Scientist: The target is bacterial single-stranded DNA-binding protein: MVNSVILVGRAGRDPEMRYFESGRVKTTFSLAVNRPTKEKETDWFDIEIWGRQAEIAGEYVRKGSLIGVEGRLDFNRWTDDGGNKNVKPIVHAQNLRLLGSKRDNAGESFDSDFR

The starting binder is a nanobody: DVQLVESGGGLVQAGGSLRLSCAASGFYVRQAAIYWGRQAPGKGREWVSGIALPRDSTAYASSVKGRFTISRDNAKNTLYLQMNNLKPEDTALYYCARFGIDLDTKEIYEYWGQGTQVTVSS

The two are predicted to dock like this:
């Protein structure tokens, strides 16, 4: 059985990171992937990452960051207040790639008061 | 270099309180997720509490929830753990930690300090 998704795009907003009880950690963000058409269409993907890479994503991914994601397509399912069943695709990332330059991904430089 | 230095531990009677500090250098705490862990003698490491981005979302291990409070002071680049109603089972070496990435090799590594000892007597 194969479920594999590979995406390259830019983060649509700063990511959201959450710790859970027992120390599990998750980071989520949106990824904008432009279609190769003159109509300038953009597909939006919701990305979910767990574990050590979640902490890296939370710290290093910013709105506009150029990001590669390898993972699987998963589906969140729920019933809303009106009793309607909802399905939302989520890319469950297994590998995050920071594709900007080293400078682009370094974040804010730390200034120290000591030498 | 990333460095984490814990302080504020000591000997305290059950029911007492302590406030631990984790002074960070080499990165800004406002831009990182950081957590407290602990290791009791002869036991493995236990995750205690973490604080995450962007809205300082906090979480606690069930064994400390309601008694411990994590916070950070971005101006001092310091993480805190307020520990109230301490119990003998809270006796452990307490440390703060975060993950980082080498931007050249893309390898993920964990930074953690040497820890500060908390001993709770009956």
């Amino acid at each position: 059985m194969v479920n594999s998704v590979i995406l390259v795009g830019r983060a649509g907003r700063d990511p959201e990171m959450r710790y859970f009880e027992s120390g599990r950690v998750k980071t989520t963000f949106s990824l904008a992937v432009n279609r190769p058409t003159k109509e300038k269409e953009t597909d939006w993907f919701d990305i979910e990452i767990w574990g050590r890479q979640a902490e890296i994503a939370g710290e290093y991914v910013r709105k506009g960051s150029l990001i590669g994601v390898e993972g699987r397509l998963d589906f969140n399912r729920w019933t809303d207040d009106g009793g309607n069943k909802n399905v939302k695709p989520i890319v469950h990332a297994q590998n995050l790639r920071l594709l900007g330059s080293k400078r682009d991904n370094a974040g804010e430089s730390f200034d120290s008061d000591f030498r | 270099d990333v460095q984490l230095v814990e302080s504020g531990g000591g000997l305290v009677q059950a029911g007492g309180s302590l406030r631990l500090s984790c002074a960070a250098s080499g990165f800004y705490v406002r831009q990182a997720a950081i957590y407290w862990g602990r290791q009791a003698p002869g036991k493995g490491r236990e995750w205690v509490s973490g604080i995450a981005l962007p809205r300082d979302s906090t979480a606690y291990a069930s064994s400390v929830k309601g008694r411990f409070t994590i916070s950070r002071d971005n101006a001092k680049n310091t993480l805190y753990l307020q520990m109230n109603n301490l119990k003998p089972e809270d006796t452990a070496l307490y440390y703060c930690a975060r993950f980082g990435i080498d931007l050249d090799t893309k390898e993920i590594y964990e930074y953690w300090g040497q820890g500060t000892q908390v001993t709770v007597s009956s």

Where do they meet?

Colleague: Numbering each chain sequentially, without an antibody scheme, the binder's CDR2 and nearby framework cover the target strand from Glu16 to Phe20. CDR3 lies along the target helix from Arg52 to Tyr60 and reaches Leu98 and Lys102, while CDR1 extends to the target's tail around Phe110. All structures and effects here come from computer prediction, not measurement.

Scientist: The first round is Ile51Leu in CDR2, where isoleucine grazes target Tyr19. Is that a gain or a loss for binding, in your view?

Colleague: Seemingly a wash, by the prediction. Leucine is just as marginal against Tyr19, so the starting design remains our baseline.

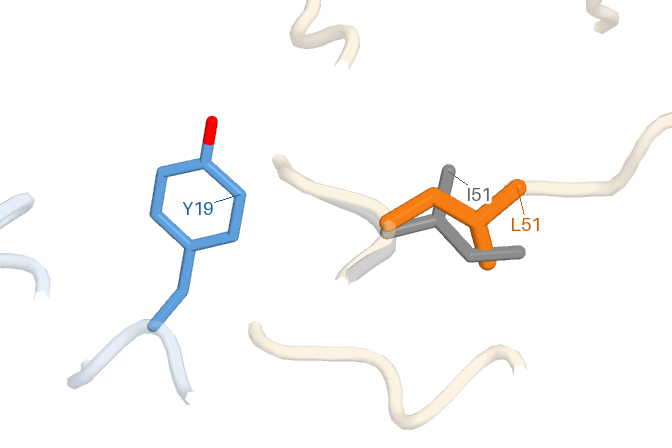
Ile51Leu beside target Tyr19, with the old side chain gray, the new one orange and target residues blue. Only one of the repeated predictions is pictured each time, with dashes for its possible hydrogen bonds; only those that persist from model to model count as bonds in the text.

Scientist: Gly26 in CDR1 only brushes target Phe110. Is the Gly26Tyr variant a poorer binder than the baseline?

Colleague: No, it is predicted to be equivalent, and glycine stays. The ring skims target Phe110 and Arg115 while binder Ser25 loses its packing on Phe110, so the bulk seems to buy little.

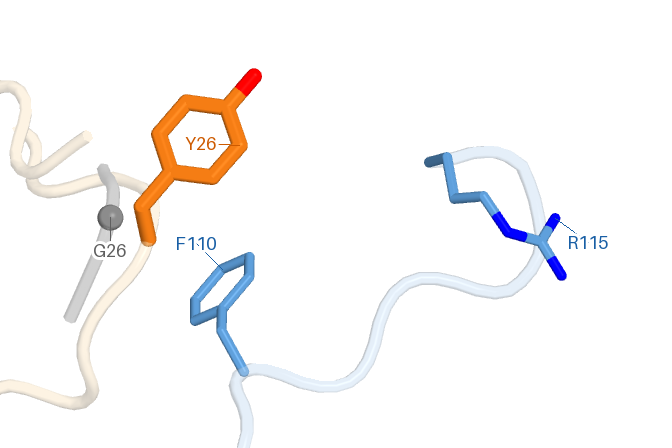
Gly26Tyr with target Phe110 and Arg115.

Scientist: Ala33 in CDR1 rests against target Met17 and Tyr19. Might Ala33Val be expected to bind more poorly?

Colleague: Yes, poorer binding is expected. The variant cannot be placed reliably on the target, so its contacts are unknown. Perhaps a branched side chain is too large for the space alanine occupies.

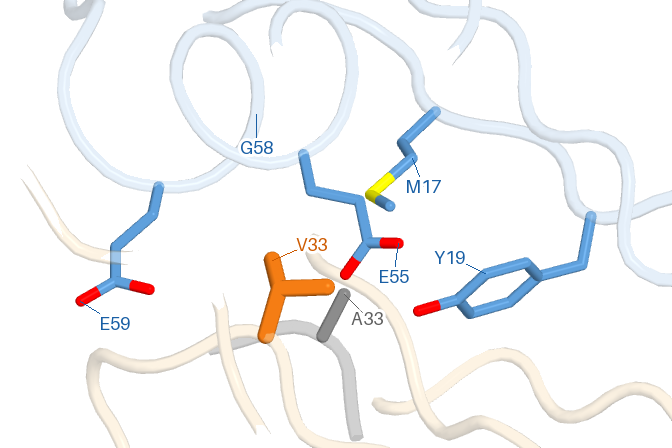
Ala33Val with target Met17, Tyr19, Glu55, Gly58 and Glu59.

Scientist: Lys106 in CDR3 hardly reaches target Leu98. Can you tell me whether Lys106Gln improves or worsens binding?

Colleague: It improves predicted binding and enters the baseline. Glutamine lies against target Arg97 and hydrogen-bonds to the Leu98 backbone, although binder Leu103 loses contact with target Lys102 and Ala106. A neutral amide probably suits the neighborhood of Arg97 better than another positive charge.

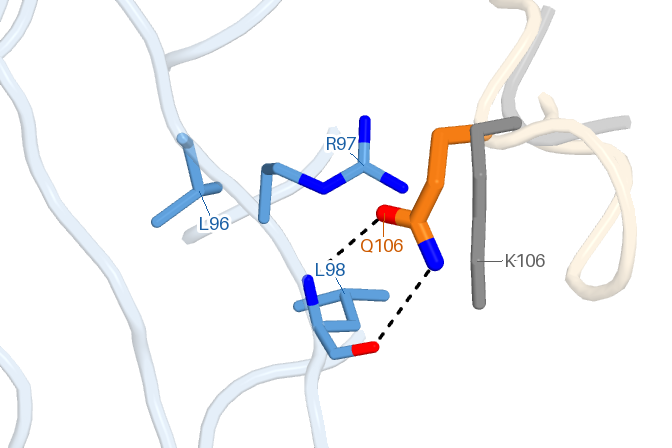
Lys106Gln with target Leu96, Arg97 and Leu98.

Scientist: Leu103 in CDR3 now sits against target Tyr60 and Asn105. Good or bad for binding: Leu103Trp?

Colleague: Neither, as modelled, so leucine stays. Tryptophan keeps both contacts, adds target Leu98, Ser101 and Lys102, and hydrogen-bonds to the Gly100 backbone. The contacts don't explain why this brings no benefit.

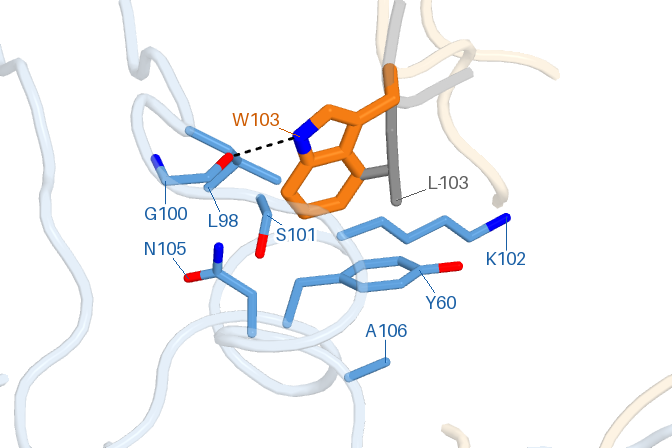
Leu103Trp with target Tyr60, Leu98, Gly100, Ser101, Lys102 and Asn105.

Scientist: Leu53 in CDR2 touches target Glu59 and forms a backbone-to-backbone hydrogen bond with Met17. Would Leu53Gly bind better or worse than the baseline?

Colleague: About the same, computationally, and it isn't adopted in this round. Glycine loses both interactions, and some surrounding packing goes too. However, binder Ser57 gains contact with target Arg18 and a hydrogen bond to the Tyr19 backbone, which may compensate.

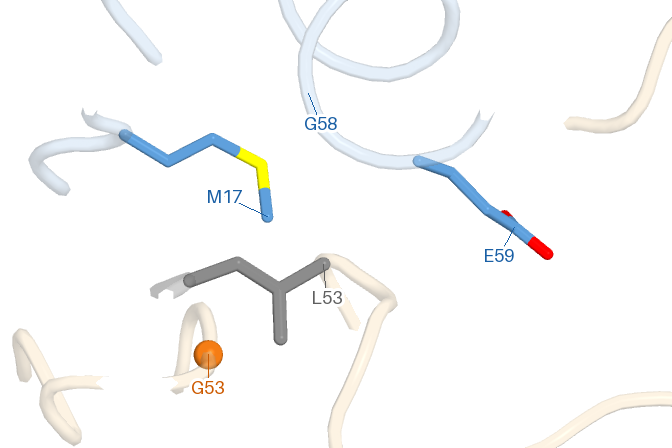
Leu53Gly with target Met17, Gly58 and Glu59.

Scientist: Leu53Tyr puts a ring in place of that same leucine. Is it a gain or a loss?

Colleague: A predicted loss. Tyrosine only skirts target Asp14, Met17, Gly58 and Arg62, and the backbone bond disappears. Binder Ser57 again bonds to target Tyr19, but binder Arg55 now comes close to target Arg18. That repulsion may be why tyrosine fares worse than glycine.

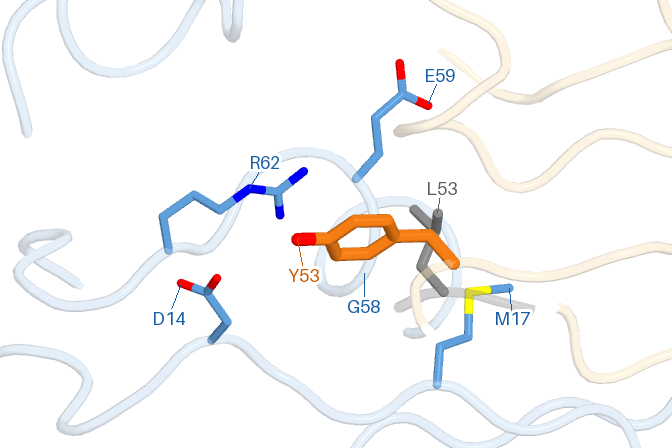
Leu53Tyr with target Asp14, Met17, Gly58, Glu59 and Arg62.

Scientist: Ile108 in CDR3 nestles against target Arg52, Gln53 and Ile56, with its backbone hydrogen-bonded to Arg52. Is the Ile108Glu variant a poorer binder?

Colleague: Yes, a poorer one in the prediction. Glutamate makes a salt bridge with Arg52 and a hydrogen bond to Gln53, but leaves Ile56. Hydrophobic cover there probably matters more than polar pairings that must compete with water.

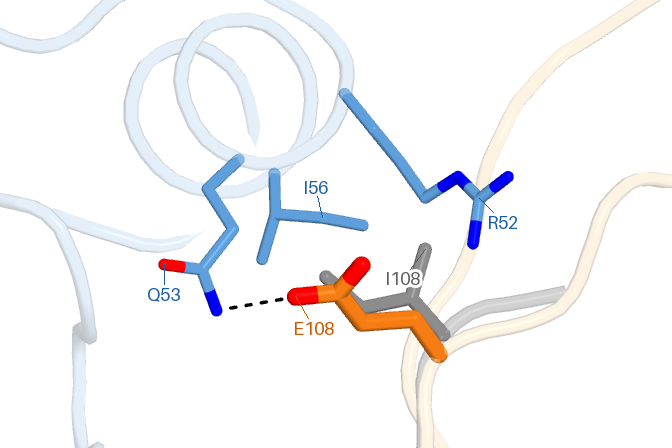
Ile108Glu with target Arg52, Gln53 and Ile56.

Scientist: Phe99 in CDR3 leans on target Arg52 and Glu55. Might Phe99Thr be expected to bind more poorly?

Colleague: No, better binding is expected, and this becomes the baseline. Threonine keeps both contacts, adds target Ile56 and hydrogen-bonds to Glu55. New hydrogen bonds also join the binder's Ala33 backbone to target Glu59 and binder Arg98 to target Tyr60, though binder Ile108 loses its bond. A small hydroxyl side chain plausibly fits this acidic stretch of helix more closely.

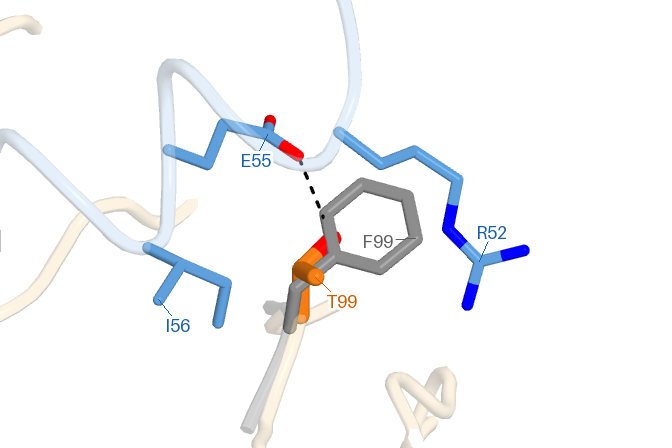
Phe99Thr with target Arg52, Glu55 and Ile56.

Scientist: The next round combines Arg55Ser in CDR2 with Ile101Leu and Gln106Glu in CDR3. Arg55 forms a salt bridge with target Glu16, Ile101 covers target Ile56, Tyr60 and Leu98, and Gln106 holds target Arg97 and Leu98. Does the set improve or worsen binding?

Colleague: It worsens predicted binding. Ser55 trades the bridge for a hydrogen bond, Leu101 keeps the same partners, and Glu106 loses the backbone bond and scarcely meets target Arg97. The weakened polar contacts may be responsible, but no single change can be blamed.

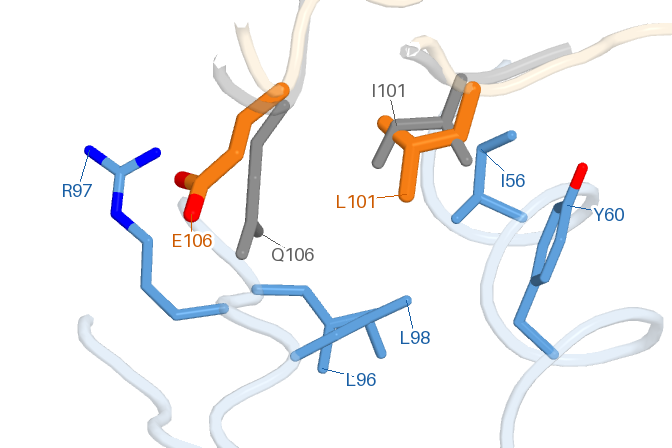
Ile101Leu and Gln106Glu with target Ile56, Tyr60, Leu96, Arg97 and Leu98.

Scientist: Phe27 in CDR1 makes glancing contact with target Phe110. Good or bad for binding: Phe27Trp?

Colleague: Bad, as modelled. Tryptophan engages Phe110 no better. Binder Glu110 gains a salt bridge with target Arg52, but the hydrogen bonds to target Glu59 and Tyr60 vanish, suggesting that the larger ring shifts how the loops sit.

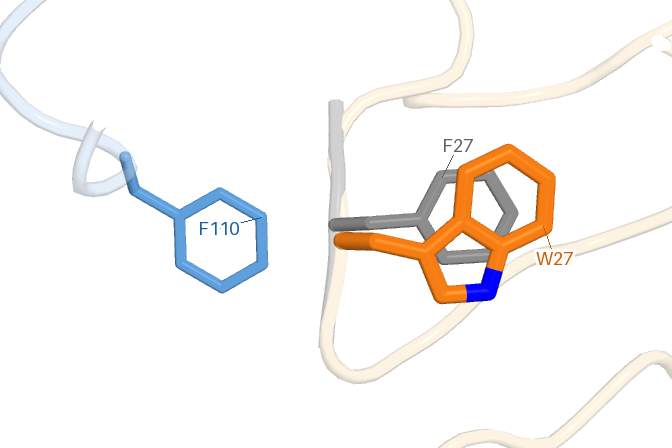
Phe27Trp with target Phe110.

Scientist: Pro54 in CDR2 lies against target Glu16. Would Pro54Val bind better or worse than the baseline?

Colleague: Worse, the prediction says. Valine merely brushes target Pro15, and the hydrogen bonds to target Met17, Glu59 and Tyr60 are lost, although the Arg52 salt bridge appears again. Proline's rigidity may help shape this loop.

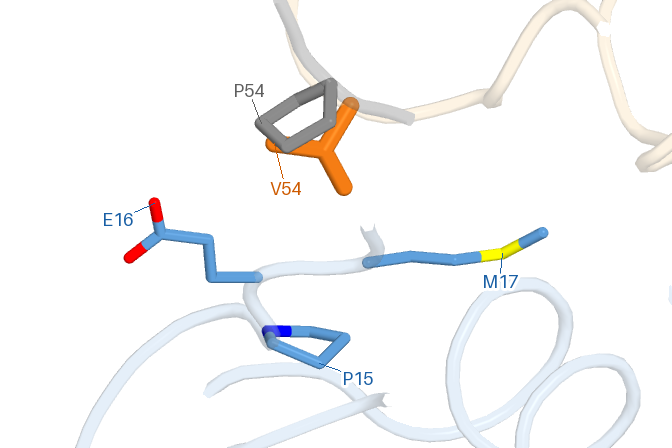
Pro54Val with target Pro15, Glu16 and Met17.

Scientist: Arg55Lys keeps the charge of the CDR2 residue that pairs with target Glu16. Do you see a gain or a loss?

Colleague: Seemingly neither, in the model, so arginine stays. Lysine finds no lasting partner, which suggests that this salt bridge is dispensable, perhaps because water screens it.

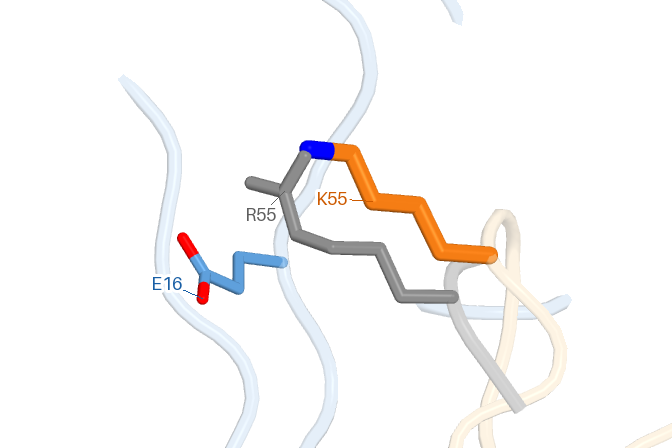
Arg55Lys with target Glu16.

Scientist: Now Gln31Arg and Ala32Val in CDR1 come together with Leu53Gly. Gln31 hydrogen-bonds to target Glu108, Ala32 grazes target Glu59, and Leu53 has its backbone bond to target Met17. Is this variant a poorer binder?

Colleague: No, it is predicted to be better, and all three changes enter the baseline. Val32 presses against Glu59. Gly53 gives up the Met17 bond, while binder Ser57 again engages target Arg18 and Tyr19. Arg31 sits near target Arg62, an apparently unfavorable pairing. Leu53Gly alone is neutral on an earlier baseline, so valine's packing may contribute, but the credit belongs to the combination.

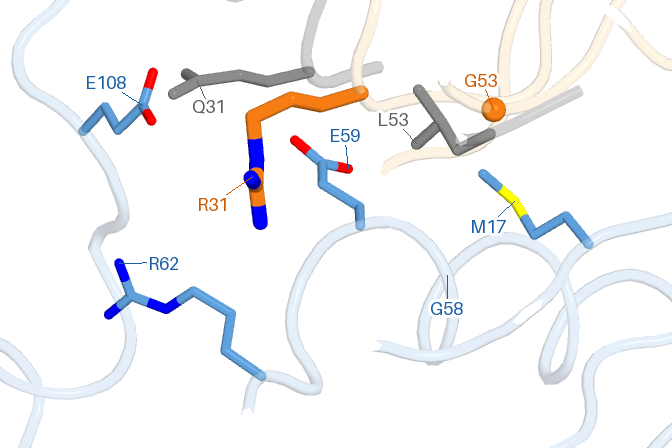
Gln31Arg and Leu53Gly with target Met17, Gly58, Glu59, Arg62 and Glu108.

Scientist: Asp104 in CDR3 rests against target Lys102 in a salt bridge. Might Asp104Glu be expected to bind more poorly?

Colleague: No, similar binding is expected, and aspartate stays. The longer acid makes no consistent contact, and binder Gln106 slips off target Arg97. This bridge also appears to contribute little.

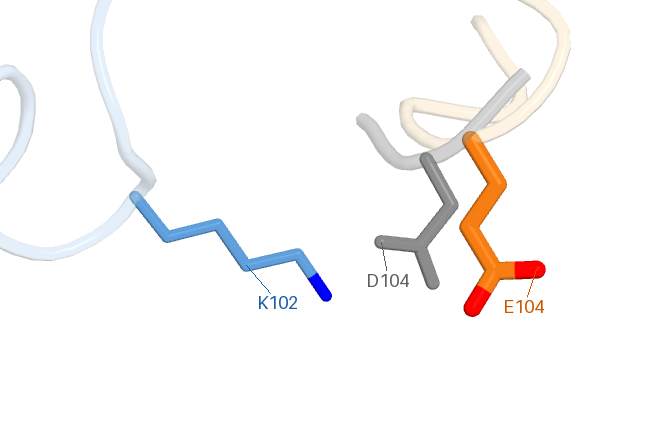
Asp104Glu with target Lys102.

Scientist: Ser57 in CDR2 touches target Arg18 and hydrogen-bonds to the Tyr19 backbone. Does Ser57Asn improve or worsen binding?

Colleague: It worsens computed binding. Asparagine keeps both interactions, and binder Ala33 even gains contact with target Tyr19, so the contacts leave this result unexplained.

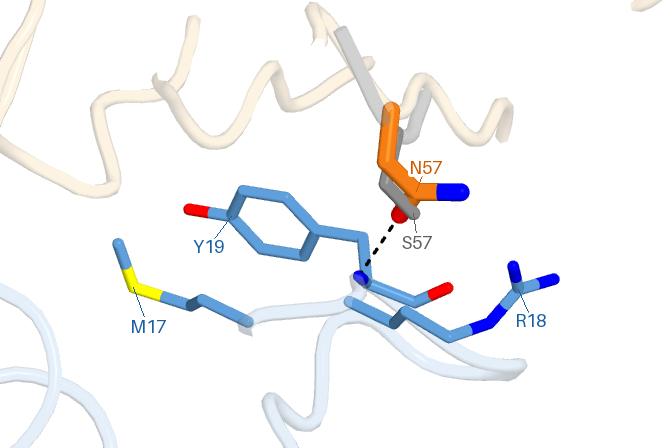
Ser57Asn with target Met17, Arg18 and Tyr19.

Scientist: Back to Asp104 and its bridge to target Lys102. Good or bad for binding: Asp104Pro?

Colleague: Neither good nor bad, by the prediction, and the baseline stands. Proline has no stable contact with the target. Together with the glutamate result, that implies the position needs no negative charge.

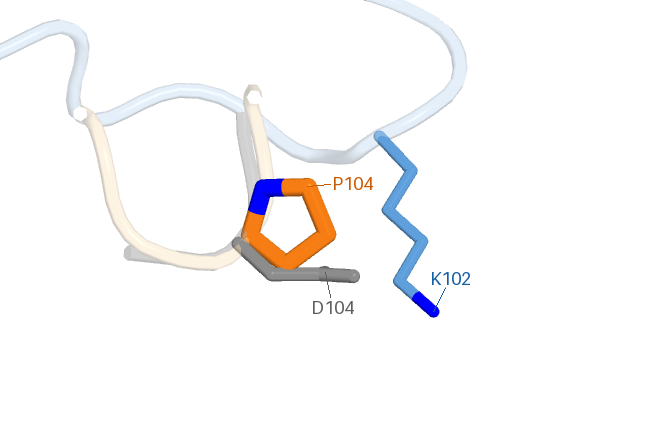
Asp104Pro with target Lys102.

Scientist: Consider Tyr28Thr in CDR1 with Thr99Ile and Ile108Phe in CDR3. Tyr28 lies on target Ser109, Thr99 bonds to target Glu55 and touches Ile56, and Ile108 covers target Arg52, Gln53 and Ile56. Would this bind better or worse than the baseline?

Colleague: Worse, as predicted. Thr28 loses hold of the target, Ile99 touches Glu55 without the hydrogen bond or the Ile56 contact, and Phe108 keeps the same partners. Binder Gln106 also loses its packing on target Arg97 and Leu98. Removing the hydroxyl at 99 may hurt, but these effects can't be separated.

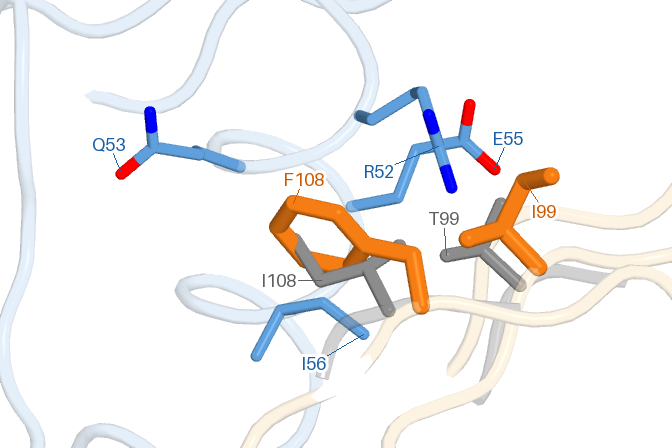
Thr99Ile and Ile108Phe with target Arg52, Gln53, Glu55 and Ile56.

Scientist: Which design comes out best overall?

Colleague: The one carrying Gln31Arg, Ala32Val, Leu53Gly, Phe99Thr and Lys106Gln: DVQLVESGGGLVQAGGSLRLSCAASGFYVRRVAIYWGRQAPGKGREWVSGIAGPRDSTAYASSVKGRFTISRDNAKNTLYLQMNNLKPEDTALYYCARTGIDLDTQEIYEYWGQGTQVTVSS

It is predicted to bind far better than the start, with moderate confidence in the modelled interface.

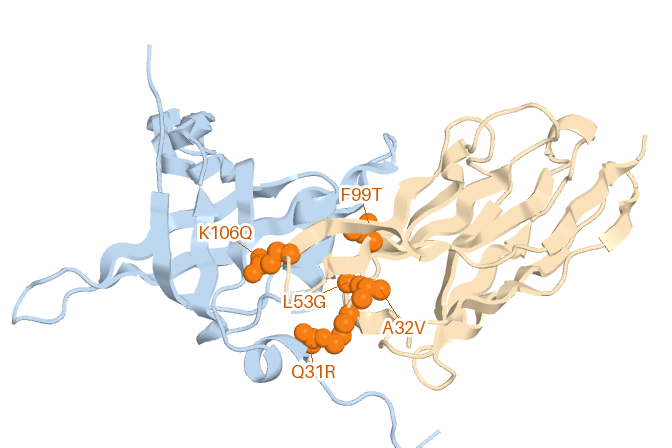
The whole final complex, with the target pale blue, the binder pale orange and side chains that differ from the start as orange spheres.

Scientist: So what does this target want from a binder?

Colleague: The predictions favor neutral hydrogen-bonding side chains at two CDR3 positions: a small Thr99 for target Glu55, and Gln106 for the target's Leu98 backbone. They also favor hydrophobic cover over target Ile56 and Tyr60, supplied by binder Ile108 and Ile101. Binder Val32 against target Glu59 is supported only in company with Arg31 and Gly53.

On the strand side, binder Trp47, Ala52 and Ala59 surround target Tyr19, though none is varied here. Nearby, the predictions prefer the binder's small Ala33 and Ser57 and its rigid Pro54.

They discourage extra bulk at binder positions 27, 33, 53 and 57, and an acid at 108. The salt bridges to target Glu16 and Lys102 each look optional, and larger rings at binder positions 26 and 103 bring no predicted gain.